Researcher: The only phenylalanine in our target, the CI repressor from Acetobacteraceae, sits at the end of a helix, in the site a designed nanobody is modelled to cover.

The target sequence is: MEPSELRKRVGGCKKLAEGIGLRSHSAVLKWKRIPDKHIVAIESAFGIPREELRPDLYERKSEAA

The starting nanobody is: QVQLQESGGGLVQAGGSLRLSCAASGSDLQILSHGWYRQAPGKQRELVAAIYLFGNTRYANSVKGRFTISRDNAANTVYLQMNSLKPEDTAVYYCNVGELQPDGSVRQYWGQGTQVTVSS

Predicted structure:
Amino acid sequence: MEPSELRKRVGGCKKLAEGIGLRSHSAVLKWKRIPDKHIVAIESAFGIPREELRPDLYERKSEAA
Amino acid sequence: QVQLQESGGGLVQAGGSLRLSCAASGSDLQILSHGWYRQAPGKQRELVAAIYLFGNTRYANSVKGRFTISRDNAANTVYLQMNSLKPEDTAVYYCNVGELQPDGSVRQYWGQGTQVTVSS
């Protein structure tokens, strides 16, 4: 999932930043990809599966397990 | 530290109803999600219902239309209304809470579990 798609889906950069505890919502606008350190918080706050957020990390992780 | 208090389980006849409660307590809680999982003997723990920070919900297909999750934000309490219960719903039900940590990580908390038994 691209960062811009995530922002649209959750209702904007402010709501995304507030949901995961970021003080600056402008930092979210700079993401080239959804950071791995935020994936669990995004999933927990918004109910978006981690496999959908970063399929490169979790699809590969699942295959390796 | 988050403490979870579950209640409302028990024995009920098929077609009956139960309401589970899960109260989260602790200082300065930042709760991102509340959920109910269940585990029947010999089976893996499965998600039953979840409610997320902004109020959207998710249900297992097997409980859709019969179970309703709801939340009282002021009390940090979540409820699971279970209607039209079936013997297949028999399991230990676990409350789950995801708490946002200061470093941005999420810590998972689990209740002790409450038995739900549905007899025919």

How do they meet?

Modeller: The structures, and every verdict on whether a change helps, harms or leaves binding alone, are computed rather than measured. Numbering runs sequentially along each chain, without an antibody scheme. That phenylalanine is the target's F46, and the binder's CDR2 gathers around it with Y52, F54 and N56, while L53 lies against the target's G19 and A45. The binder's L32 and S33 in CDR1 and V106 in CDR3 rest on the helix leading to F46, and its L100 covers the target's I20.

Researcher: Take that as the reference, to be replaced whenever a mutant improves on it. What does G104F do in the binder's CDR3?

Modeller: It gives a better predicted binder. Glycine only grazes the target's K37 and A41, whereas phenylalanine settles against L22 and H38, probably burying surface that glycine cannot reach. The binder's Y52 also picks up the target's A45. G104F joins the reference.

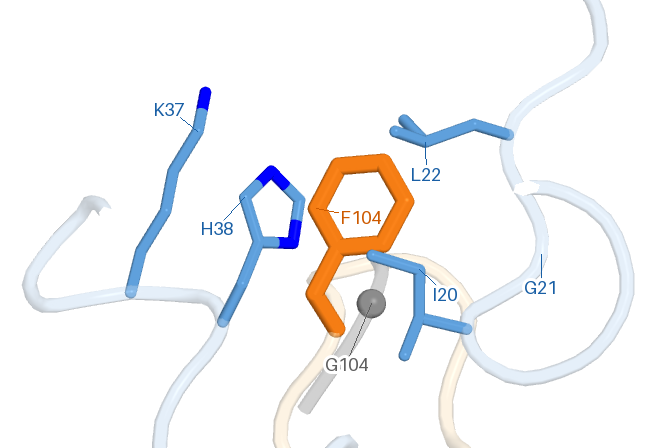
G104F beside the target's L22, K37 and H38, with the old side chain gray, the new one orange and target residues blue. The close-ups each come from a single predicted structure, whose polar contacts are dashed; a bond that most other predictions lack is treated as absent in the text.

Researcher: What about L53I with R58V, both in CDR2?

Modeller: This mutant underperforms in silico. Isoleucine keeps leucine's contacts with the target's G19 and A45, including the main-chain hydrogen bond to A45. Valine loses arginine's faint touch on the target's P49, and the binder's Y52 gains contact with S44. These small differences don't explain the result, and neither change is kept.

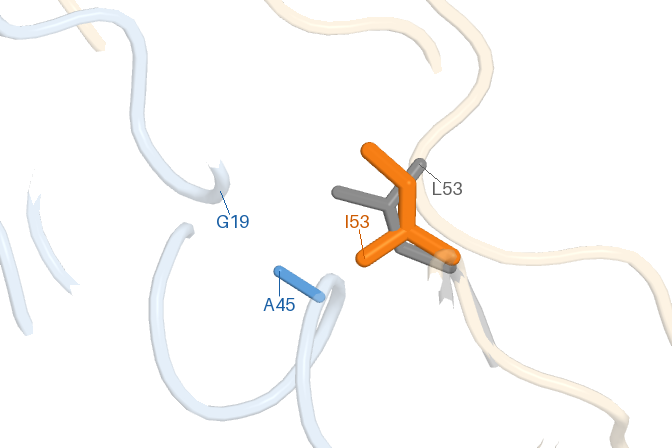
L53I with the target's G19 and A45.

Researcher: And L100N in CDR3?

Modeller: It is expected to be a weaker binder. Leucine's nonpolar contact with the target's I20 gives way to a hydrogen bond to that residue's backbone, while the binder's Y52 trades A45 for S44 on the target. An amide must shed water to make such a bond, which may not repay the lost packing.

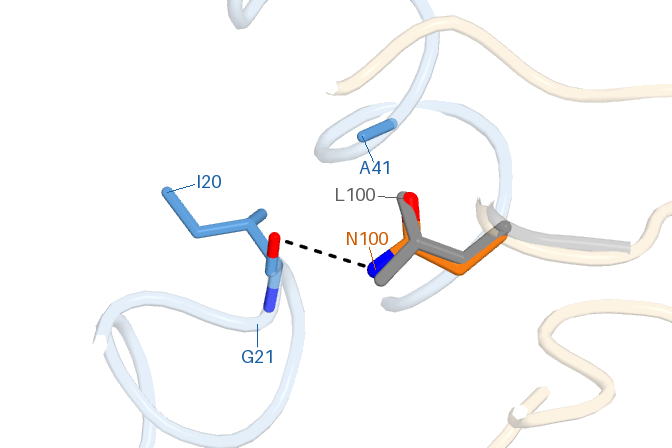
L100N near the target's I20, G21 and A41.

Researcher: Suppose CDR3 takes L100I and F104I together.

Modeller: The pair is predicted to be severely damaging. In the reference these positions cover the target's I20, L22 and H38, but the mutant cannot be placed reliably. Isoleucine branches close to the backbone and may fit poorly despite being hydrophobic, though either change could be responsible.

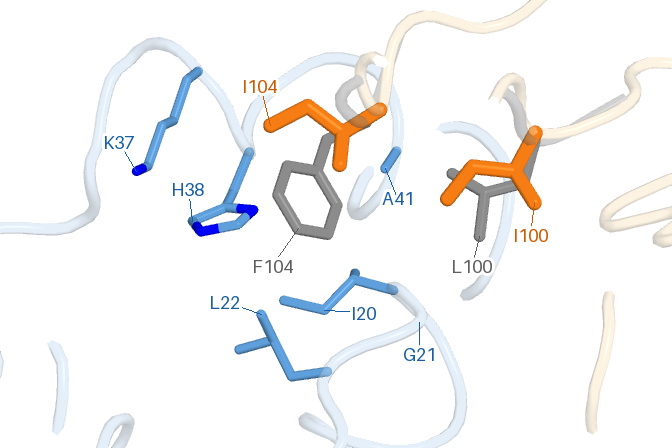
L100I and F104I with the target's I20, L22 and H38.

Researcher: What happens with Y52D in CDR2?

Modeller: That is a far poorer predicted binder. Tyrosine lies across the target's A45, F46 and G47, and with aspartate no dependable binding arrangement emerges. A short carboxylate probably cannot replace the ring, and the carbonyl-rich end of a helix tends to disfavor negative charge.

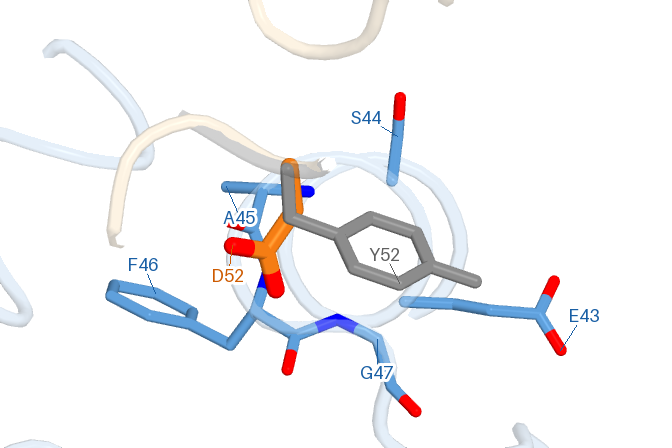
Y52D by the target's A45, F46 and G47.

Researcher: And the longer acid, Y52E?

Modeller: It underperforms the reference in silico. Glutamate only skims the target from S44 to G47. Two neighboring hydrogen bonds also go, from the binder's L53 and N56 to the backbones of the target's A45 and F46. I infer that the ring helps seat the whole loop.

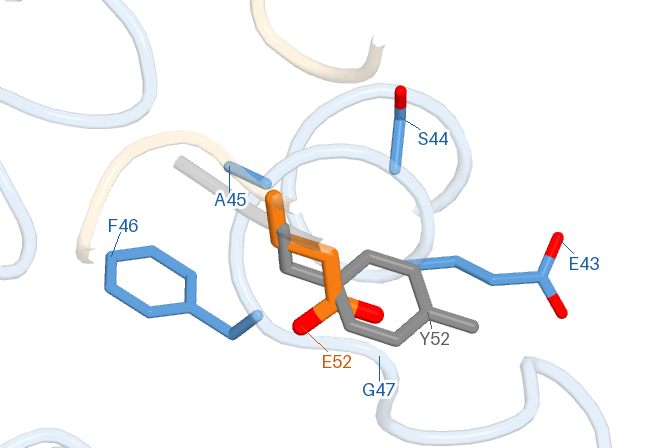
Y52E alongside the target's S44, A45, F46 and G47.

Researcher: How does L53R in CDR2 fare with L100G in CDR3?

Modeller: A much weaker binder is expected. The leucines cover the target's G19, A45 and I20, and without them the complex is too uncertain to read. Putting charge on one nonpolar patch and uncovering another could both be costly, but their effects can't be separated.

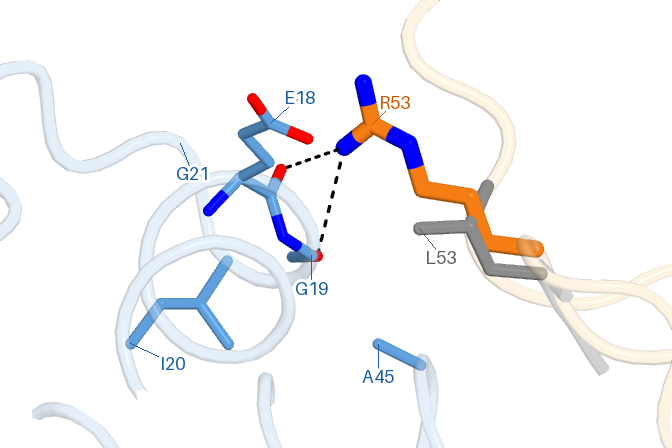
L53R near the target's G19, I20 and A45.

Researcher: What does F54W do in CDR2?

Modeller: The change is predicted to be damaging. Tryptophan still meets the target's K15 and F46 but loses phenylalanine's contact with G19. The double ring may be too bulky to sit as comfortably between them.

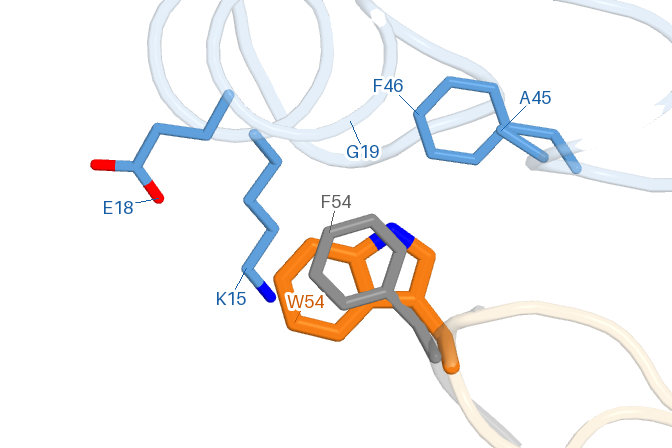
F54W among the target's K15, G19 and F46.

Researcher: And L53F with F54Y, side by side in that loop?

Modeller: Together they outperform the reference in silico. F53 preserves leucine's contacts with the target's G19 and A45, backbone bond included. Y54 gives up G19, stays against the target's K15 and F46, and adds hydrogen bonds to E18 and the K15 backbone. In CDR1, the binder's Q30 now bonds to the backbones of the target's E18 and G19. Broader packing or the new bonds could account for the gain, so neither change gets sole credit. Both enter the reference.

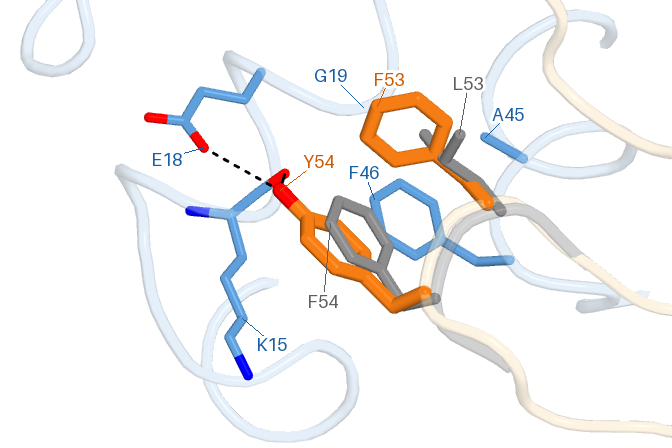
L53F and F54Y with the target's K15, E18, G19, A45 and F46.

Researcher: What about L100F and F104H in CDR3?

Modeller: They make a much poorer predicted binder, with no trustworthy placement on the target. Phenylalanine might crowd the target's I20 where leucine fits, and the more polar histidine might suit L22 and H38 less well, but there are no new contacts to check either idea against.

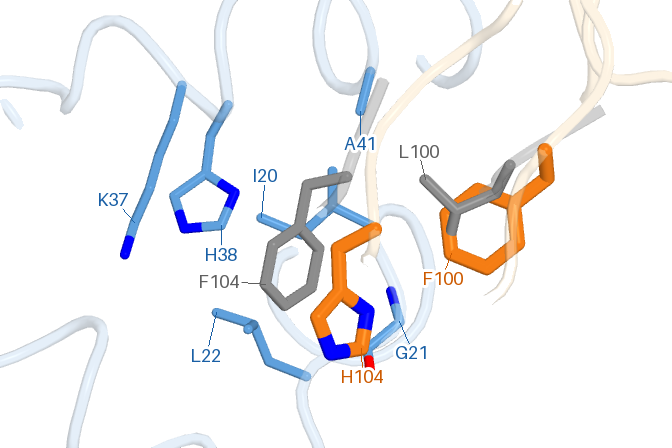
L100F and F104H near the target's I20, L22 and H38.

Researcher: Suppose F53L and F104G restore two starting residues.

Modeller: The mutant underperforms badly in silico. Leucine keeps the contacts at position 53, but glycine abandons the target's L22 and H38 and merely brushes K37 and A41. The binder's Q30 loses its backbone bonds, and S33 touches the target's S44 without bonding to it, although Y54 gains contact with G19. Losing F104 plausibly matters, given its earlier effect alone, but F53L may contribute.

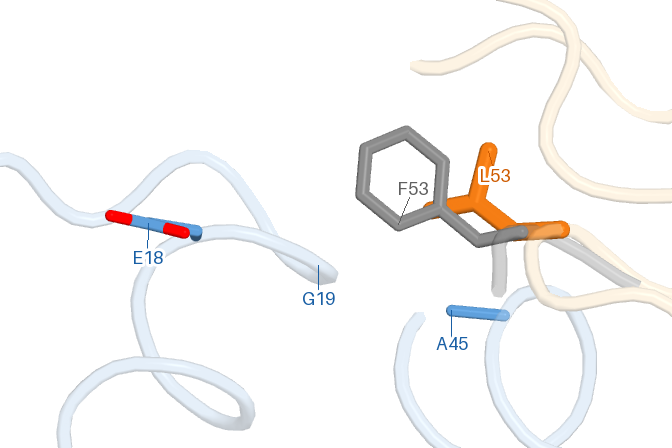
F53L with the target's E18, G19 and A45.

Researcher: How does L32V in CDR1 do?

Modeller: It is expected to be a far weaker binder. Leucine spans the target's A41, S44 and A45, and the shorter valine misses A41. The binder's F53 gains contact with the target's E18, but its Q30 and Y54 lose their bonds to the backbones of G19 and K15, respectively. Leucine's reach seems to steady more than its own patch.

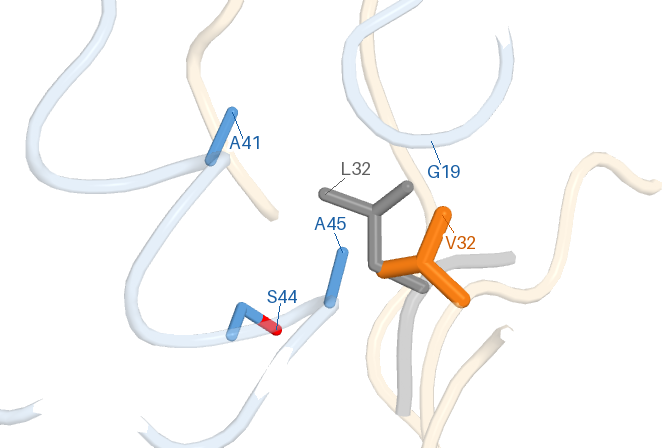
L32V against the target's A41, S44 and A45.

Researcher: And Y54F in CDR2 combined with F104G in CDR3?

Modeller: That combination is predicted to be highly damaging. It removes the hydroxyl from the ring that bonds to the target's K15 and E18, along with the side chain covering L22 and H38. No reliable complex remains to show which loss matters more.

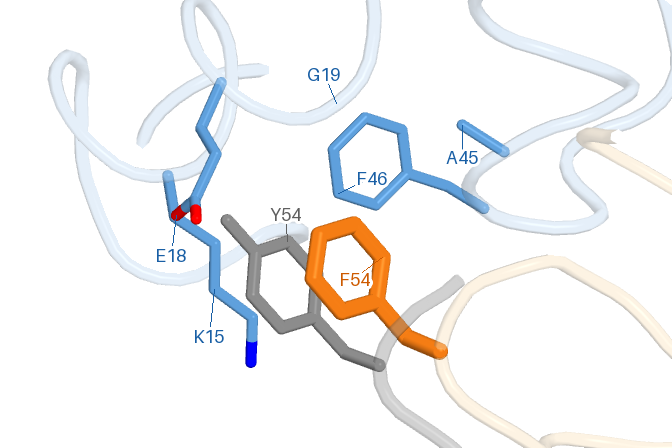
Y54F near the target's K15, E18 and F46.

Researcher: What does a neutral amide do in CDR2, as in Y52N?

Modeller: It yields a far poorer predicted binder. The ring over the target's A45, F46 and G47 is gone, and the nanobody's position becomes uncertain. Since asparagine is uncharged, the likelier problem it shares with the two acids is the missing aromatic surface.

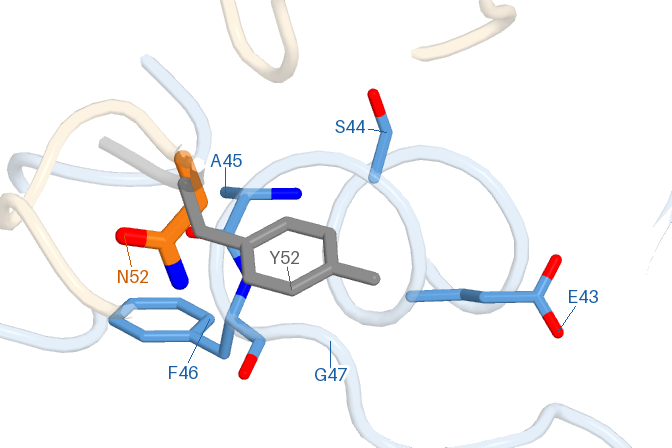
Y52N, laid onto the earlier design's pose, with the target's A45, F46 and G47.

Researcher: What about S33A in CDR1 with F53Y in CDR2?

Modeller: In silico, this mutant underperforms. Serine's hydrogen bond to the target's S44 dwindles to a glancing contact with alanine, while tyrosine keeps phenylalanine's interactions with G19 and A45. The lost bond is the visible suspect, though the added hydroxyl could carry its own cost.

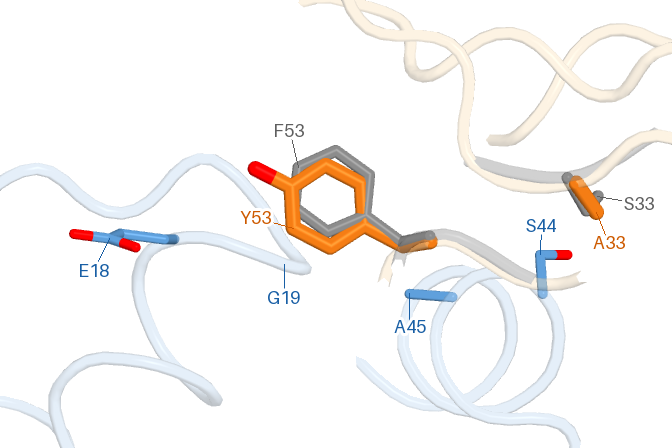
S33A and F53Y with the target's G19, S44 and A45.

Researcher: And V106S in CDR3?

Modeller: The mutant is expected to be a much weaker binder. Valine lies against the target's V40, A41 and S44. Serine keeps V40 and hydrogen-bonds to S44, but lets go of A41. As at the binder's position 100, a polar bond appears to be a poor exchange for nonpolar coverage.

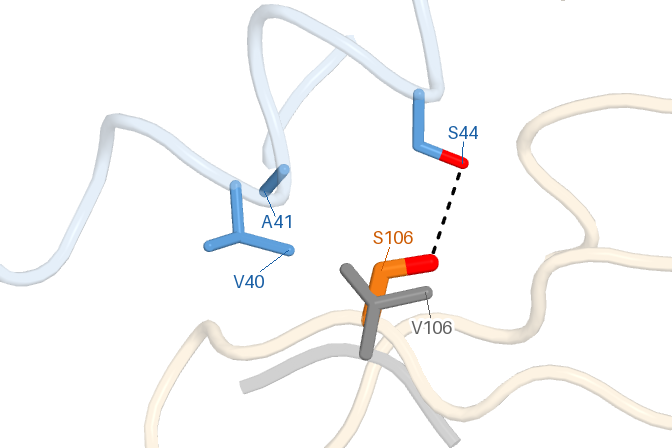
V106S beside the target's V40, A41 and S44.

Researcher: What does S33N do in CDR1?

Modeller: It is predicted to be advantageous. Serine hydrogen-bonds to the target's S44, whereas asparagine bonds to that residue's backbone and also rests against it. The extra length apparently allows bonding and packing at once. S33N is carried into the reference.

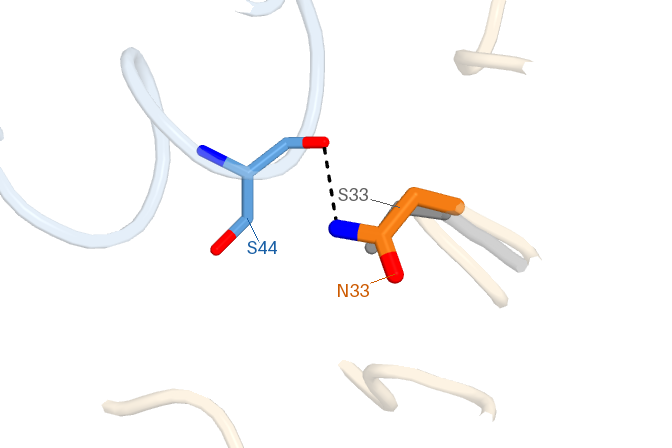
S33N with the target's S44.

Researcher: And Y54F by itself in CDR2?

Modeller: It is predicted to be tolerated, leaving binding about the same. The hydrogen bonds to the target's K15 and E18 disappear, but the ring lies against K15, E18 and F46, and the binder's F53 also gains E18. The hydroxyl therefore looks dispensable in this background, perhaps because packing compensates. The reference keeps Y54.

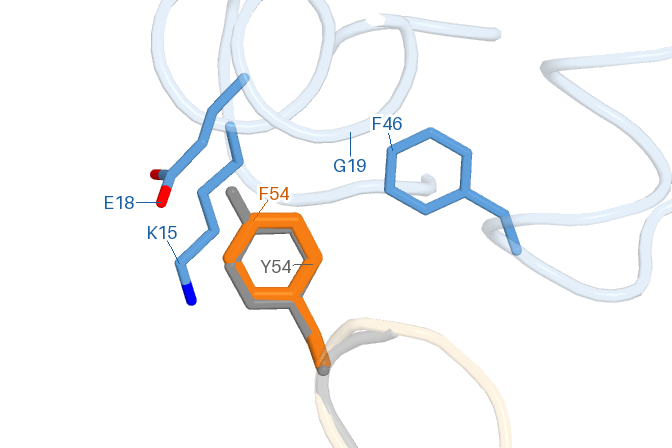
Y54F among the target's K15, E18, G19 and F46.

Researcher: Which design comes out best overall?

Modeller: The one carrying S33N, L53F, F54Y and G104F. It is a far better predicted binder than the starting nanobody, though confidence in its modelled interface is only moderate.

Its sequence is: QVQLQESGGGLVQAGGSLRLSCAASGSDLQILNHGWYRQAPGKQRELVAAIYFYGNTRYANSVKGRFTISRDNAANTVYLQMNSLKPEDTAVYYCNVGELQPDFSVRQYWGQGTQVTVSS

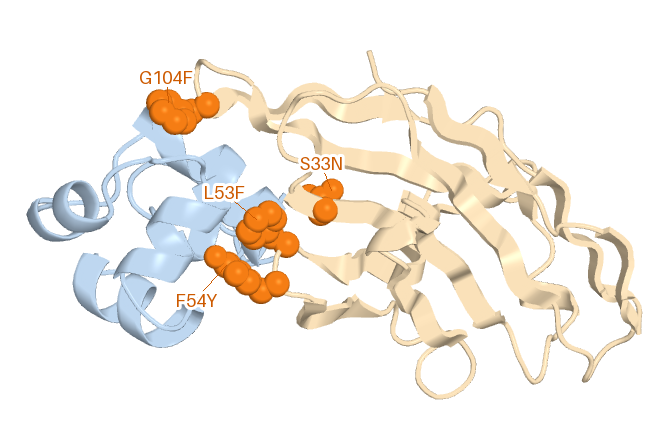
The whole final complex, with the target pale blue, the binder pale orange and the side chains that differ from the start as orange spheres.

Researcher: So what does this target want from a binder?

Modeller: The predictions favor well-fitted nonpolar side chains, supported by hydrogen bonds mostly to the target's backbone. In CDR2 that means Y52 over the target's A45 to G47, F53 on G19 and A45, and either tyrosine or phenylalanine at 54 against K15 and F46. In CDR3 they favor L100 on the target's I20, F104 on L22 and H38, and V106 on V40, A41 and S44. CDR1 does best with leucine's reach at 32 and asparagine at 33. The binder's Q30 and N56 add backbone bonds, though neither is varied here.

The predictions argue against replacing the binder's Y52 with an acid or a small amide, shortening L32, enlarging position 54 to tryptophan, or trading the packing of L100 or V106 for a hydrogen bond. A polar group looks most useful where it adds a bond without giving up close contact.